# Mutations in a minibinder against a Flavobacteriaceae tetratricopeptide repeat protein

The target is a tetratricopeptide repeat protein from Flavobacteriaceae, possibly a single domain of it. The binding site is a long, mostly helical surface that mixes hydrophobic and polar side chains and includes a loop.

Target sequence: MRGFFSNLFRRKIIMAMETVNKRNQGSQSITKHMDEEESLEWCASNAMTSGEFEEAVQRYLELAIKYPWNKGFYLSQVGAGYYYLTEFDKAIAYYLEAKQVGMHAAKMDDNVWEACETQYNNTQNKTDIKKYLEHFPEGSHAQKAQKLLNG

Starting binder, 65 residues: MDEIEELRKEKEKLLQKGLDISEEEKKNGPSSASSEEIVEILRAILAINYKLMEAIFKAIAALKK

Predicted complex (target, then binder):
């Protein structure tokens, strides 16, 4: 299995995040002007864009629990955090849970595909491609998935 | 990549503006005007964060092809 592609993938993400968000300075002192949901969301989104993916996951999970009217969106962000952590099975599970509670199905289709394809590129295990088809048999990437299974 | 760089620059400008106002509040005390402007800045930064997330996701997806 090639860890090279996974390491390059992570490095690209980290470099993109770090070159812009070197500092989340003063965030605690200025977020006190926001309501509780907005403040937590601001901190979560800053964690995500600064490459602090474990923190981002933690904060978006808290948001999903405390603010169920936005649960689908926050769960999709938990999935993205796990995607950037290269924990693709967890990413897929949260994307699917987000879809189940009303998050845009087309967006979750794309997100699940990205996780499955990346996992497949790392493992060369066709079960990662089959996983996409299990959940999106007529999804936007189903034709490509079938092609990869048959090659 | 131009979109990501433009968003990064805008975010940095807004964050610095919010920090400058916060420093003024330490000297002169907060006002309703300074509090409202900080909230607007933080909301603008939040919106930029989600635009950055979308742009980065697309860029990473493009790397695979």
């Amino acid at each position: 299995m090639r860890g090279f592609f996974s390491n390059l993938f992570r490095r690209k993400i980290i470099m993109a995040m770090e070159t812009v968000n070197k500092r989340n300075q003063g965030s605690q002192s200025i977020t006190k002007h926001m309501d509780e949901e907005e403040s937590l969301e601001w901190c979560a989104s800053n964690a995500m864009t600064s490459g602090e993916f474990e923190e981002a996951v933690q904060r978006y999970l808290e948001l999903a629990i405390k603010y169920p009217w936005n649960k689908g969106f926050y769960l999709s962000q938990v999935g993205a955090g796990y995607y950037y952590l290269t924990e693709f099975d967890k990413a897929i599970a949260y994307y699917l849970e987000a879809k189940q509670v009303g998050m845009h199905a087309a967006k979750m289709d794309d997100n699940v595909w990205e996780a499955c394809e990346t996992q497949y590129n790392n493992t060369q295990n066709k079960t990662d491609i089959k996983k996409y088809l299990e959940h999106f048999p007529e999804g936007s990437h189903a034709q490509k998935a079938q092609k990869l299974l048959n090659g | 990549m131009d979109e990501i760089e433009e968003l990064r620059k805008e975010k940095e400008k807004l964050l610095q503006k919010g920090l400058d106002i916060s420093e003024e509040e330490k000297k002169n005390g907060p006002s309703s005007a300074s509090s409202e402007e900080i909230v607007e800045i933080l909301r603008a930064i939040l919106a930029i964060n989600y635009k950055l997330m979308e742009a980065i996701f697309k860029a990473i997806a493009a790397l695979k092809k």

The binder has two helices joined by a loop. Its second helix supplies most of the initial contacts, running from target His33 past Trp42 and Thr49 to Glu114. All structures and binding changes here are computed predictions, not measurements. Mutations are always in the binder, and each mutant is built on and compared with the running best, initially the starting binder.

## I38N, A61S and K64R

This triple mutant is predicted to bind worse and is set aside. Asn38 gives up packing on target His33, while Ser61 gains a hydrogen bond to target Glu114. Arg64 loses lysine's salt bridge to that glutamate and bonds instead to the backbone of target Tyr83 and Tyr84. The pose also shifts, so no single cause stands out.

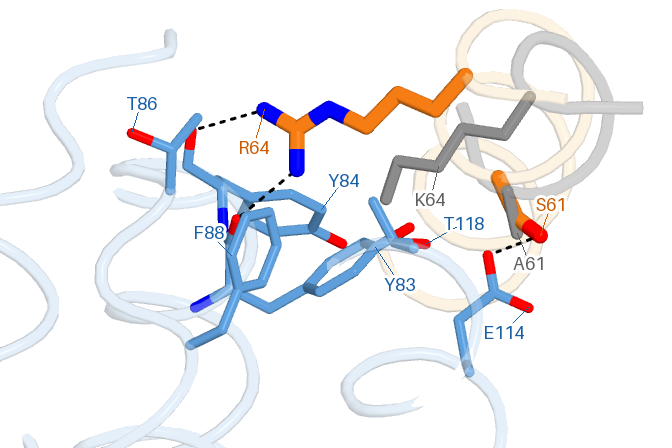
K64R and A61S near target Tyr83, Tyr84, Glu114 and Thr118, with the old binder overlaid on the new pose (old side chains gray, new orange, target blue). In every panel, a dashed line is a polar contact in that particular model; the description keeps to bonds found in a majority of the models.

## P30E and S35A

The pair ranks higher and becomes the running best. Loop position 30 has no stable target contact before or after, and position 35 still only grazes target His33. The new contacts are on the first helix, with target Arg23, Gly26 and Ser27. The benefit may be indirect, perhaps through a changed loop or alanine's preference for helices.

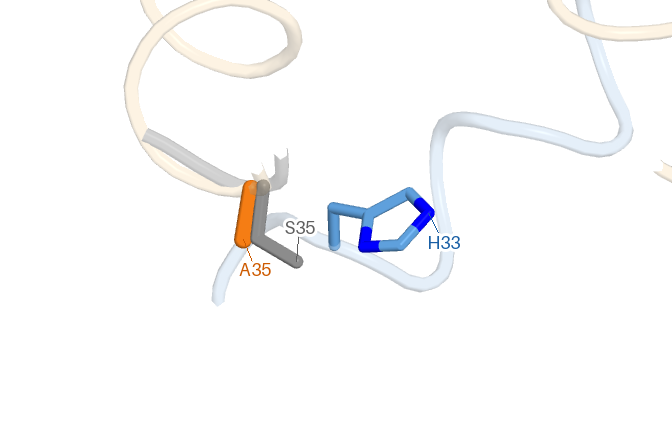
S35A beside target His33.

## I45L

I45L alone is predicted to bind far worse, so Ile45 stays. Both isomers pack on target Trp42, and that contact does not explain the drop. Elsewhere, first-helix contacts with target Arg23, Ser27 and Thr49 are lost, suggesting that the side chain's branching affects how the helices sit.

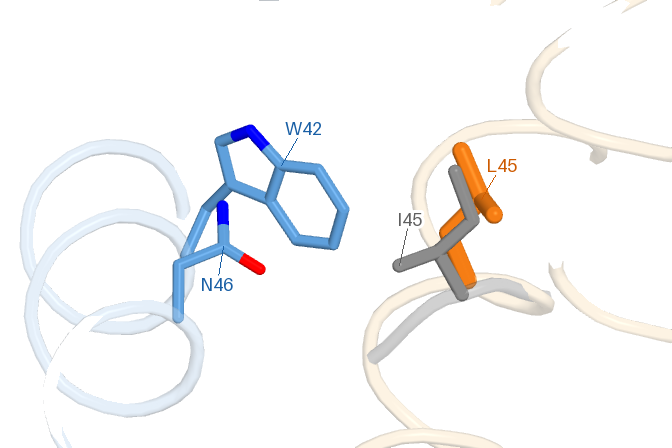
I45L beside target Trp42 and Asn46.

## G18N

With G18N, the design ranks lower and Gly18 is retained. Glycine only brushes target Ser27 and Ile30, whereas asparagine packs on Ile30. A polar amide is plausibly a poor partner for that hydrocarbon side chain.

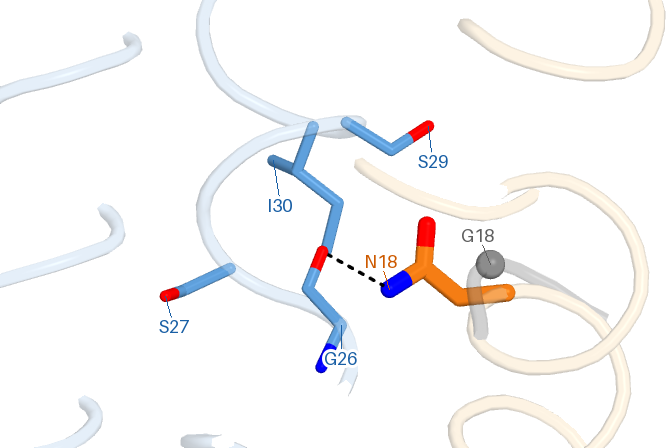
G18N near target Gly26, Ser27, Ser29 and Ile30.

## L42D, M53E and I60L

Together these are predicted to bind worse, and none is kept. Asp42 puts a charge where leucine lay among target Ile30, Met34 and Trp42, probably a cost despite a new hydrogen bond to the target Thr31 backbone. Glu53 trades packing on target Ser45 and Thr49 for a hydrogen bond to Gln77. Leu60 loses target Tyr84.

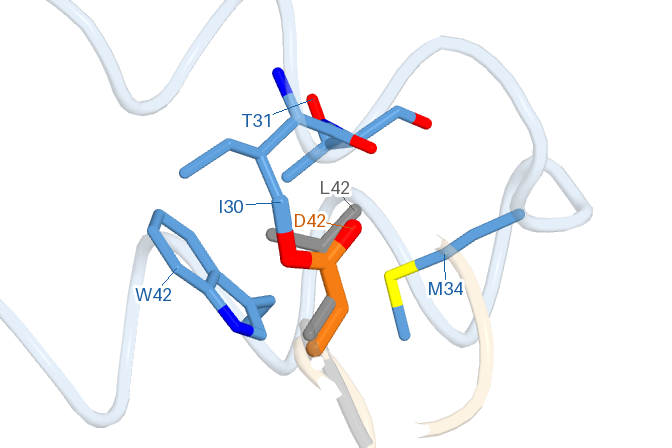
L42D among target Ile30, Thr31, Met34 and Trp42.

## L15V and K64R

This mutant ranks below the running best and is dropped. Leu15 packs on target Arg23, Asn24 and Trp42, but the shorter valine holds none of them. Arg64 again lacks the salt bridge to target Glu114, and the pose again moves. Either loss could contribute.

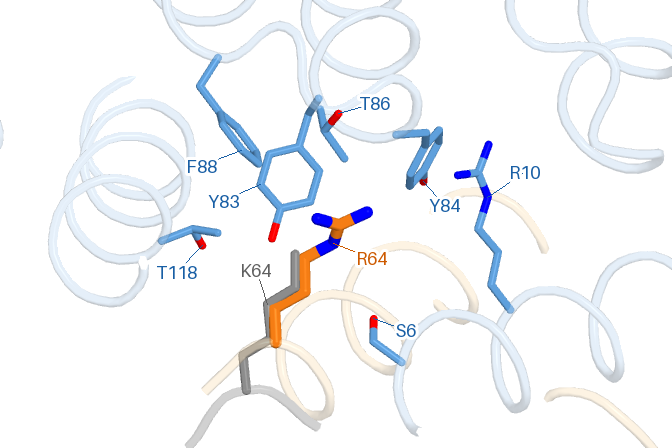
K64R near target Tyr83, Tyr84 and Thr118, with the old binder overlaid on the new pose.

## E25A, V39E and I56V

The combination is predicted to bind worse and is not carried forward. Ala25 cannot make glutamate's salt bridge to target Lys32 or its hydrogen bond to His33. Glu39 packs on target His33 as valine did. Val56 keeps target Met17 but loses Ile13 and Tyr84. The pose shifts, and the two shortened side chains are plausible causes.

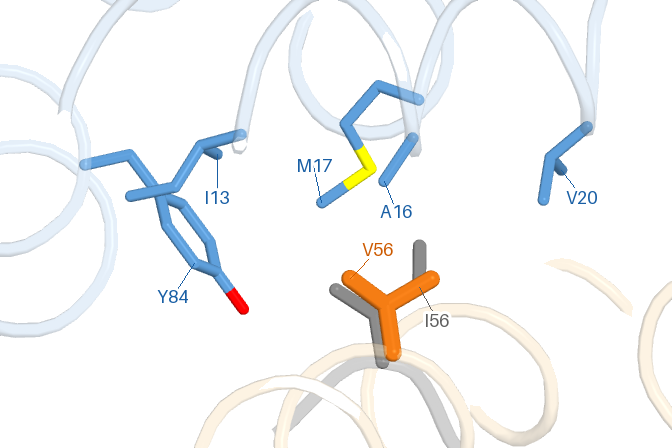
I56V near target Ile13, Met17 and Tyr84.

## L15Q, Q16D and M53V

These mutations rank far lower, leaving the running best unchanged. Gln15 hydrogen-bonds to target Asn24 but loses leucine's packing on Trp42. Asp16 replaces a hydrogen bond to target Arg23 with a salt bridge. Val53 leaves target Ser45 and Thr49 and meets Tyr84. The new polar contacts appear not to repay the lost packing.

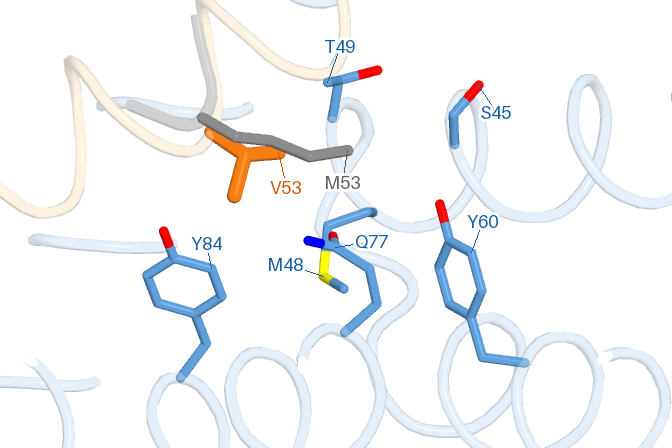
M53V near target Ser45, Met48, Thr49 and Tyr84.

## G18A

The G18A mutant is predicted to bind better and takes over as the running best. Its methyl group packs on target Ile30, which glycine scarcely reached, and binder Glu30 now forms a salt bridge with target Lys32. Alanine loses the same first-helix contacts as asparagine did, so its advantage more likely lies in being small, nonpolar and helix-favoring.

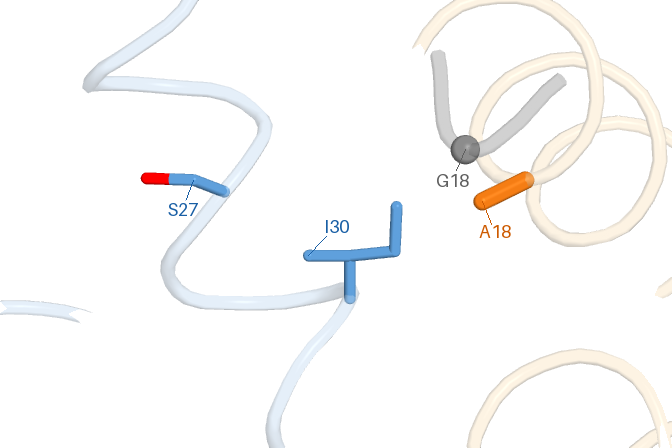
G18A beside target Ser27 and Ile30.

## L52I

L52I ranks about level, and Leu52 remains. Either side chain packs on target Thr49. This position seems to tolerate the isomer swap that position 45 does not.

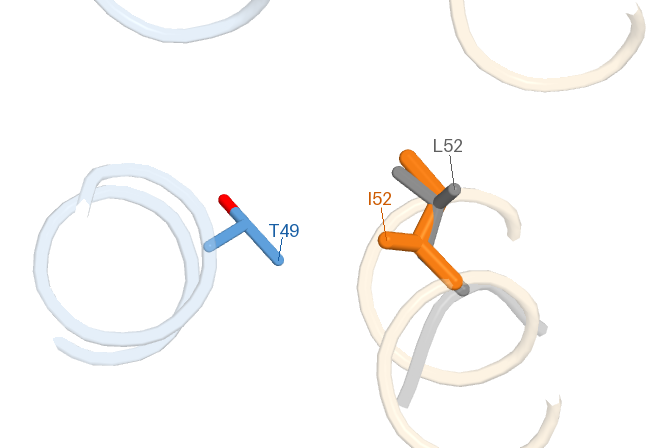
L52I beside target Thr49.

## E30T and N49A

Predicted binding is worse for this pair, which is discarded. Thr30 loses the salt bridge to target Lys32 and most contact with His33. Ala49 removes asparagine's hydrogen bonds to target Ser45, Asn46 and Thr49. Both remove well-matched polar contacts, and their effects cannot be separated.

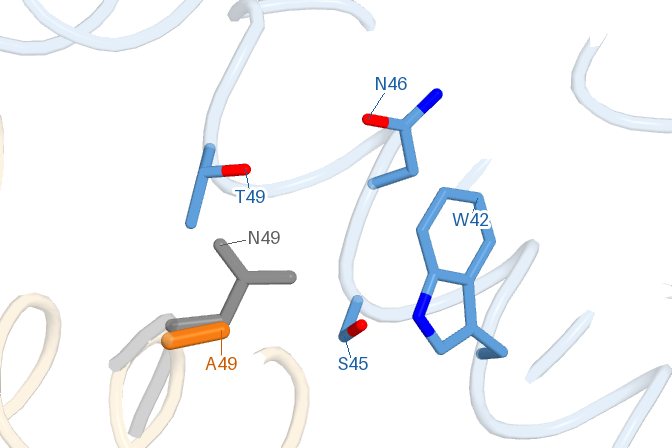
N49A near target Ser45, Asn46 and Thr49.

## I45L, Y50W and A61H

This set ranks far lower and is not adopted. Leu45 still packs on target Trp42. Trp50 keeps target Glu41 and Phe73 but loses tyrosine's hydrogen bond to Tyr60, while His61 gains one to target Glu114. Because I45L causes a large drop by itself, the other two cannot be judged.

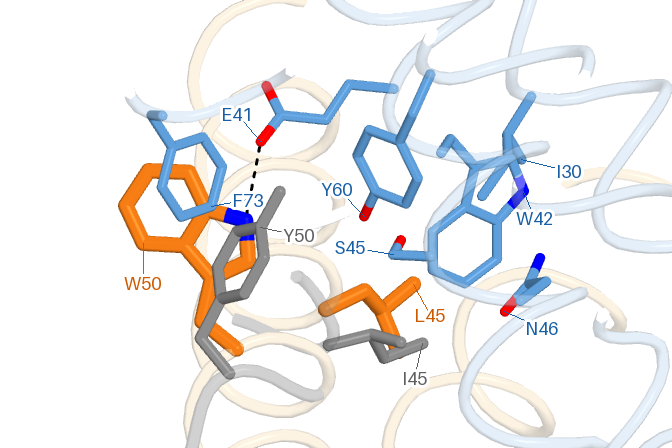
Y50W and I45L near target Glu41, Trp42, Tyr60 and Phe73.

## A59I and I60E

Predicted binding is essentially unchanged, and the running best stands. Ile60 packs on target Phe5, Phe9, Tyr83 and Tyr84; glutamate keeps only Tyr84, adding a hydrogen bond to it. Ile59 reaches target Phe9, where alanine had no lasting contact, and may offset the loss.

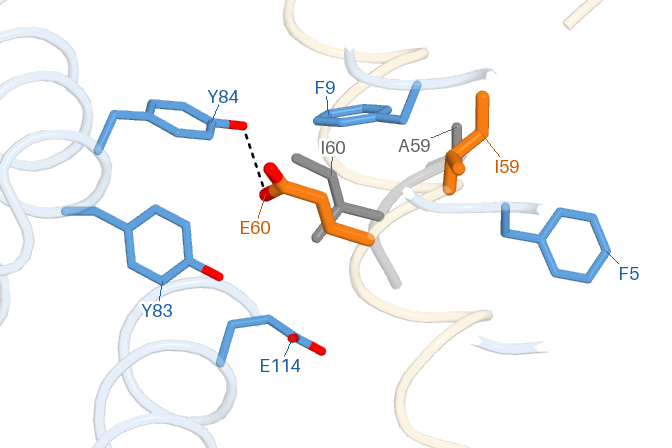
I60E and A59I near target Phe5, Phe9, Tyr83 and Tyr84.

## I38Y, L42M and N49T

The mutant is predicted to bind far worse and is set aside. Tyr38 adds contacts with target Ile30 and Lys32, while Met42 loses target Thr31. Thr49 in the binder makes none of asparagine's hydrogen bonds, and the pose shifts, with binder Lys11 losing its bonds to target Asn46 and Thr49. Disruption of this polar cluster may outweigh the added contacts.

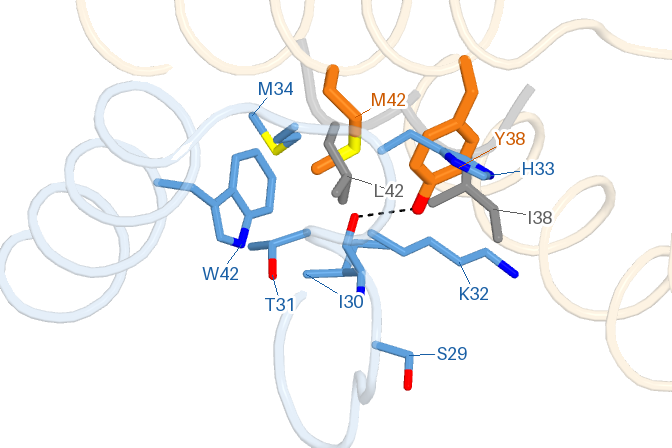
L42M and I38Y near target Ile30, Lys32, His33, Met34 and Trp42.

## A18K

Lysine ranks lower than alanine here, so Ala18 is kept. Both pack on target Ile30, but the mutant loses the contacts of binder Glu25 and Glu30 with target Lys32 and His33. As with asparagine, a larger polar side chain seems ill suited to this spot.

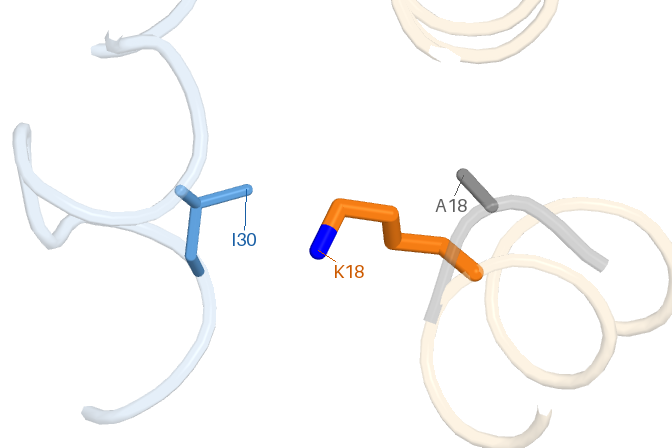
A18K beside target Ile30.

## R8Y, I21V and L63S

These three are predicted to bind better, giving a new running best. Arg8 packs only on target Ala16, whereas Tyr8 covers Ile13, Ala16 and Met17 and hydrogen-bonds to the target Thr49 backbone. Val21 has no stable target contact, like isoleucine before it, and Ser63 only grazes target Arg10. An aromatic ring on a hydrophobic patch is the likeliest source of the gain, though R8Y is not tested alone.

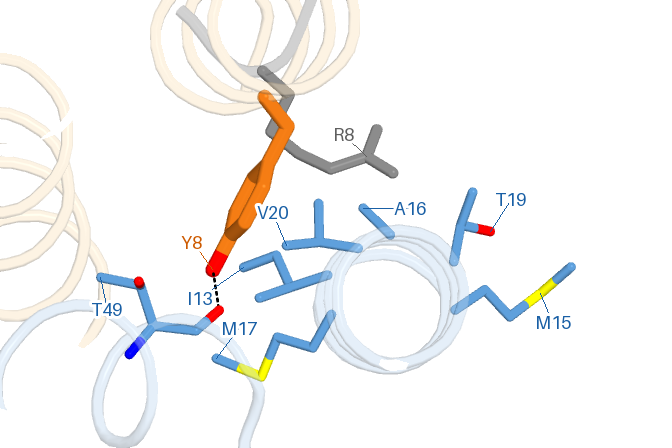
R8Y near target Ile13, Ala16, Met17 and Thr49.

## E5D

E5D ranks about the same and is not kept. Glu5 has only marginal contact with target Lys12, and the shorter aspartate has no stable contact, so there is probably little to lose.

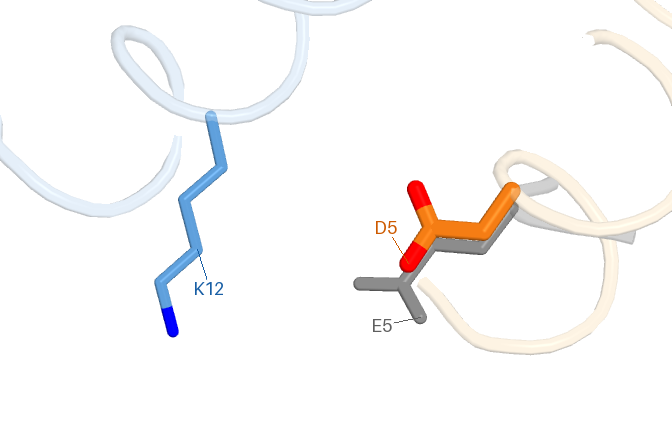
E5D near target Lys12.

## The final design

The overall best carries R8Y, G18A, I21V, P30E, S35A and L63S. It ranks far higher than the starting binder, and its interface is predicted with confidence.

Final sequence: MDEIEELYKEKEKLLQKALDVSEEEKKNGESSASAEEIVEILRAILAINYKLMEAIFKAIAASKK

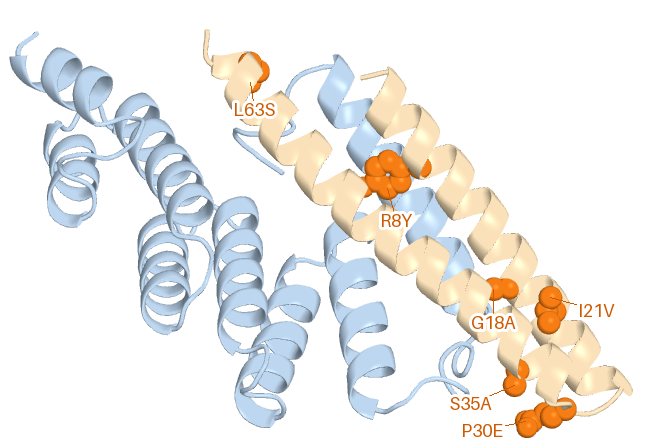
The final complex, with the target in pale blue, the binder in pale orange and side chains that differ from the start as orange spheres.

## What the predictions favor against this target

The predictions favor closely fitted hydrophobic side chains around target Ile30 and Trp42: binder Leu15, Ala18, Leu42 and Ile45. Single mutations give the firmest evidence, supporting a small nonpolar residue at 18 and isoleucine over leucine at 45. Combined mutants suggest keeping Met53 against target Met48 and Thr49, and placing tyrosine at 8 over target Ile13, Ala16 and Met17.

The favored polar residues have specific partners, though their support also comes from combined mutants. Binder Asn49, along with Lys11, hydrogen-bonds to the target's Ser45 to Thr49 stretch. Binder Glu25 and Glu30 engage the target loop at Lys32 and His33, and binder Lys64 pairs with target Glu114.

The changes to avoid are leucine at 45 and larger polar residues at 18 and, less certainly, arginine at 64, charge at 42, and replacement of Leu15 or Asn49. Conservative swaps at 5 and 52 make little predicted difference. A new hydrogen bond or salt bridge does not reliably improve the ranking when existing packing is given up.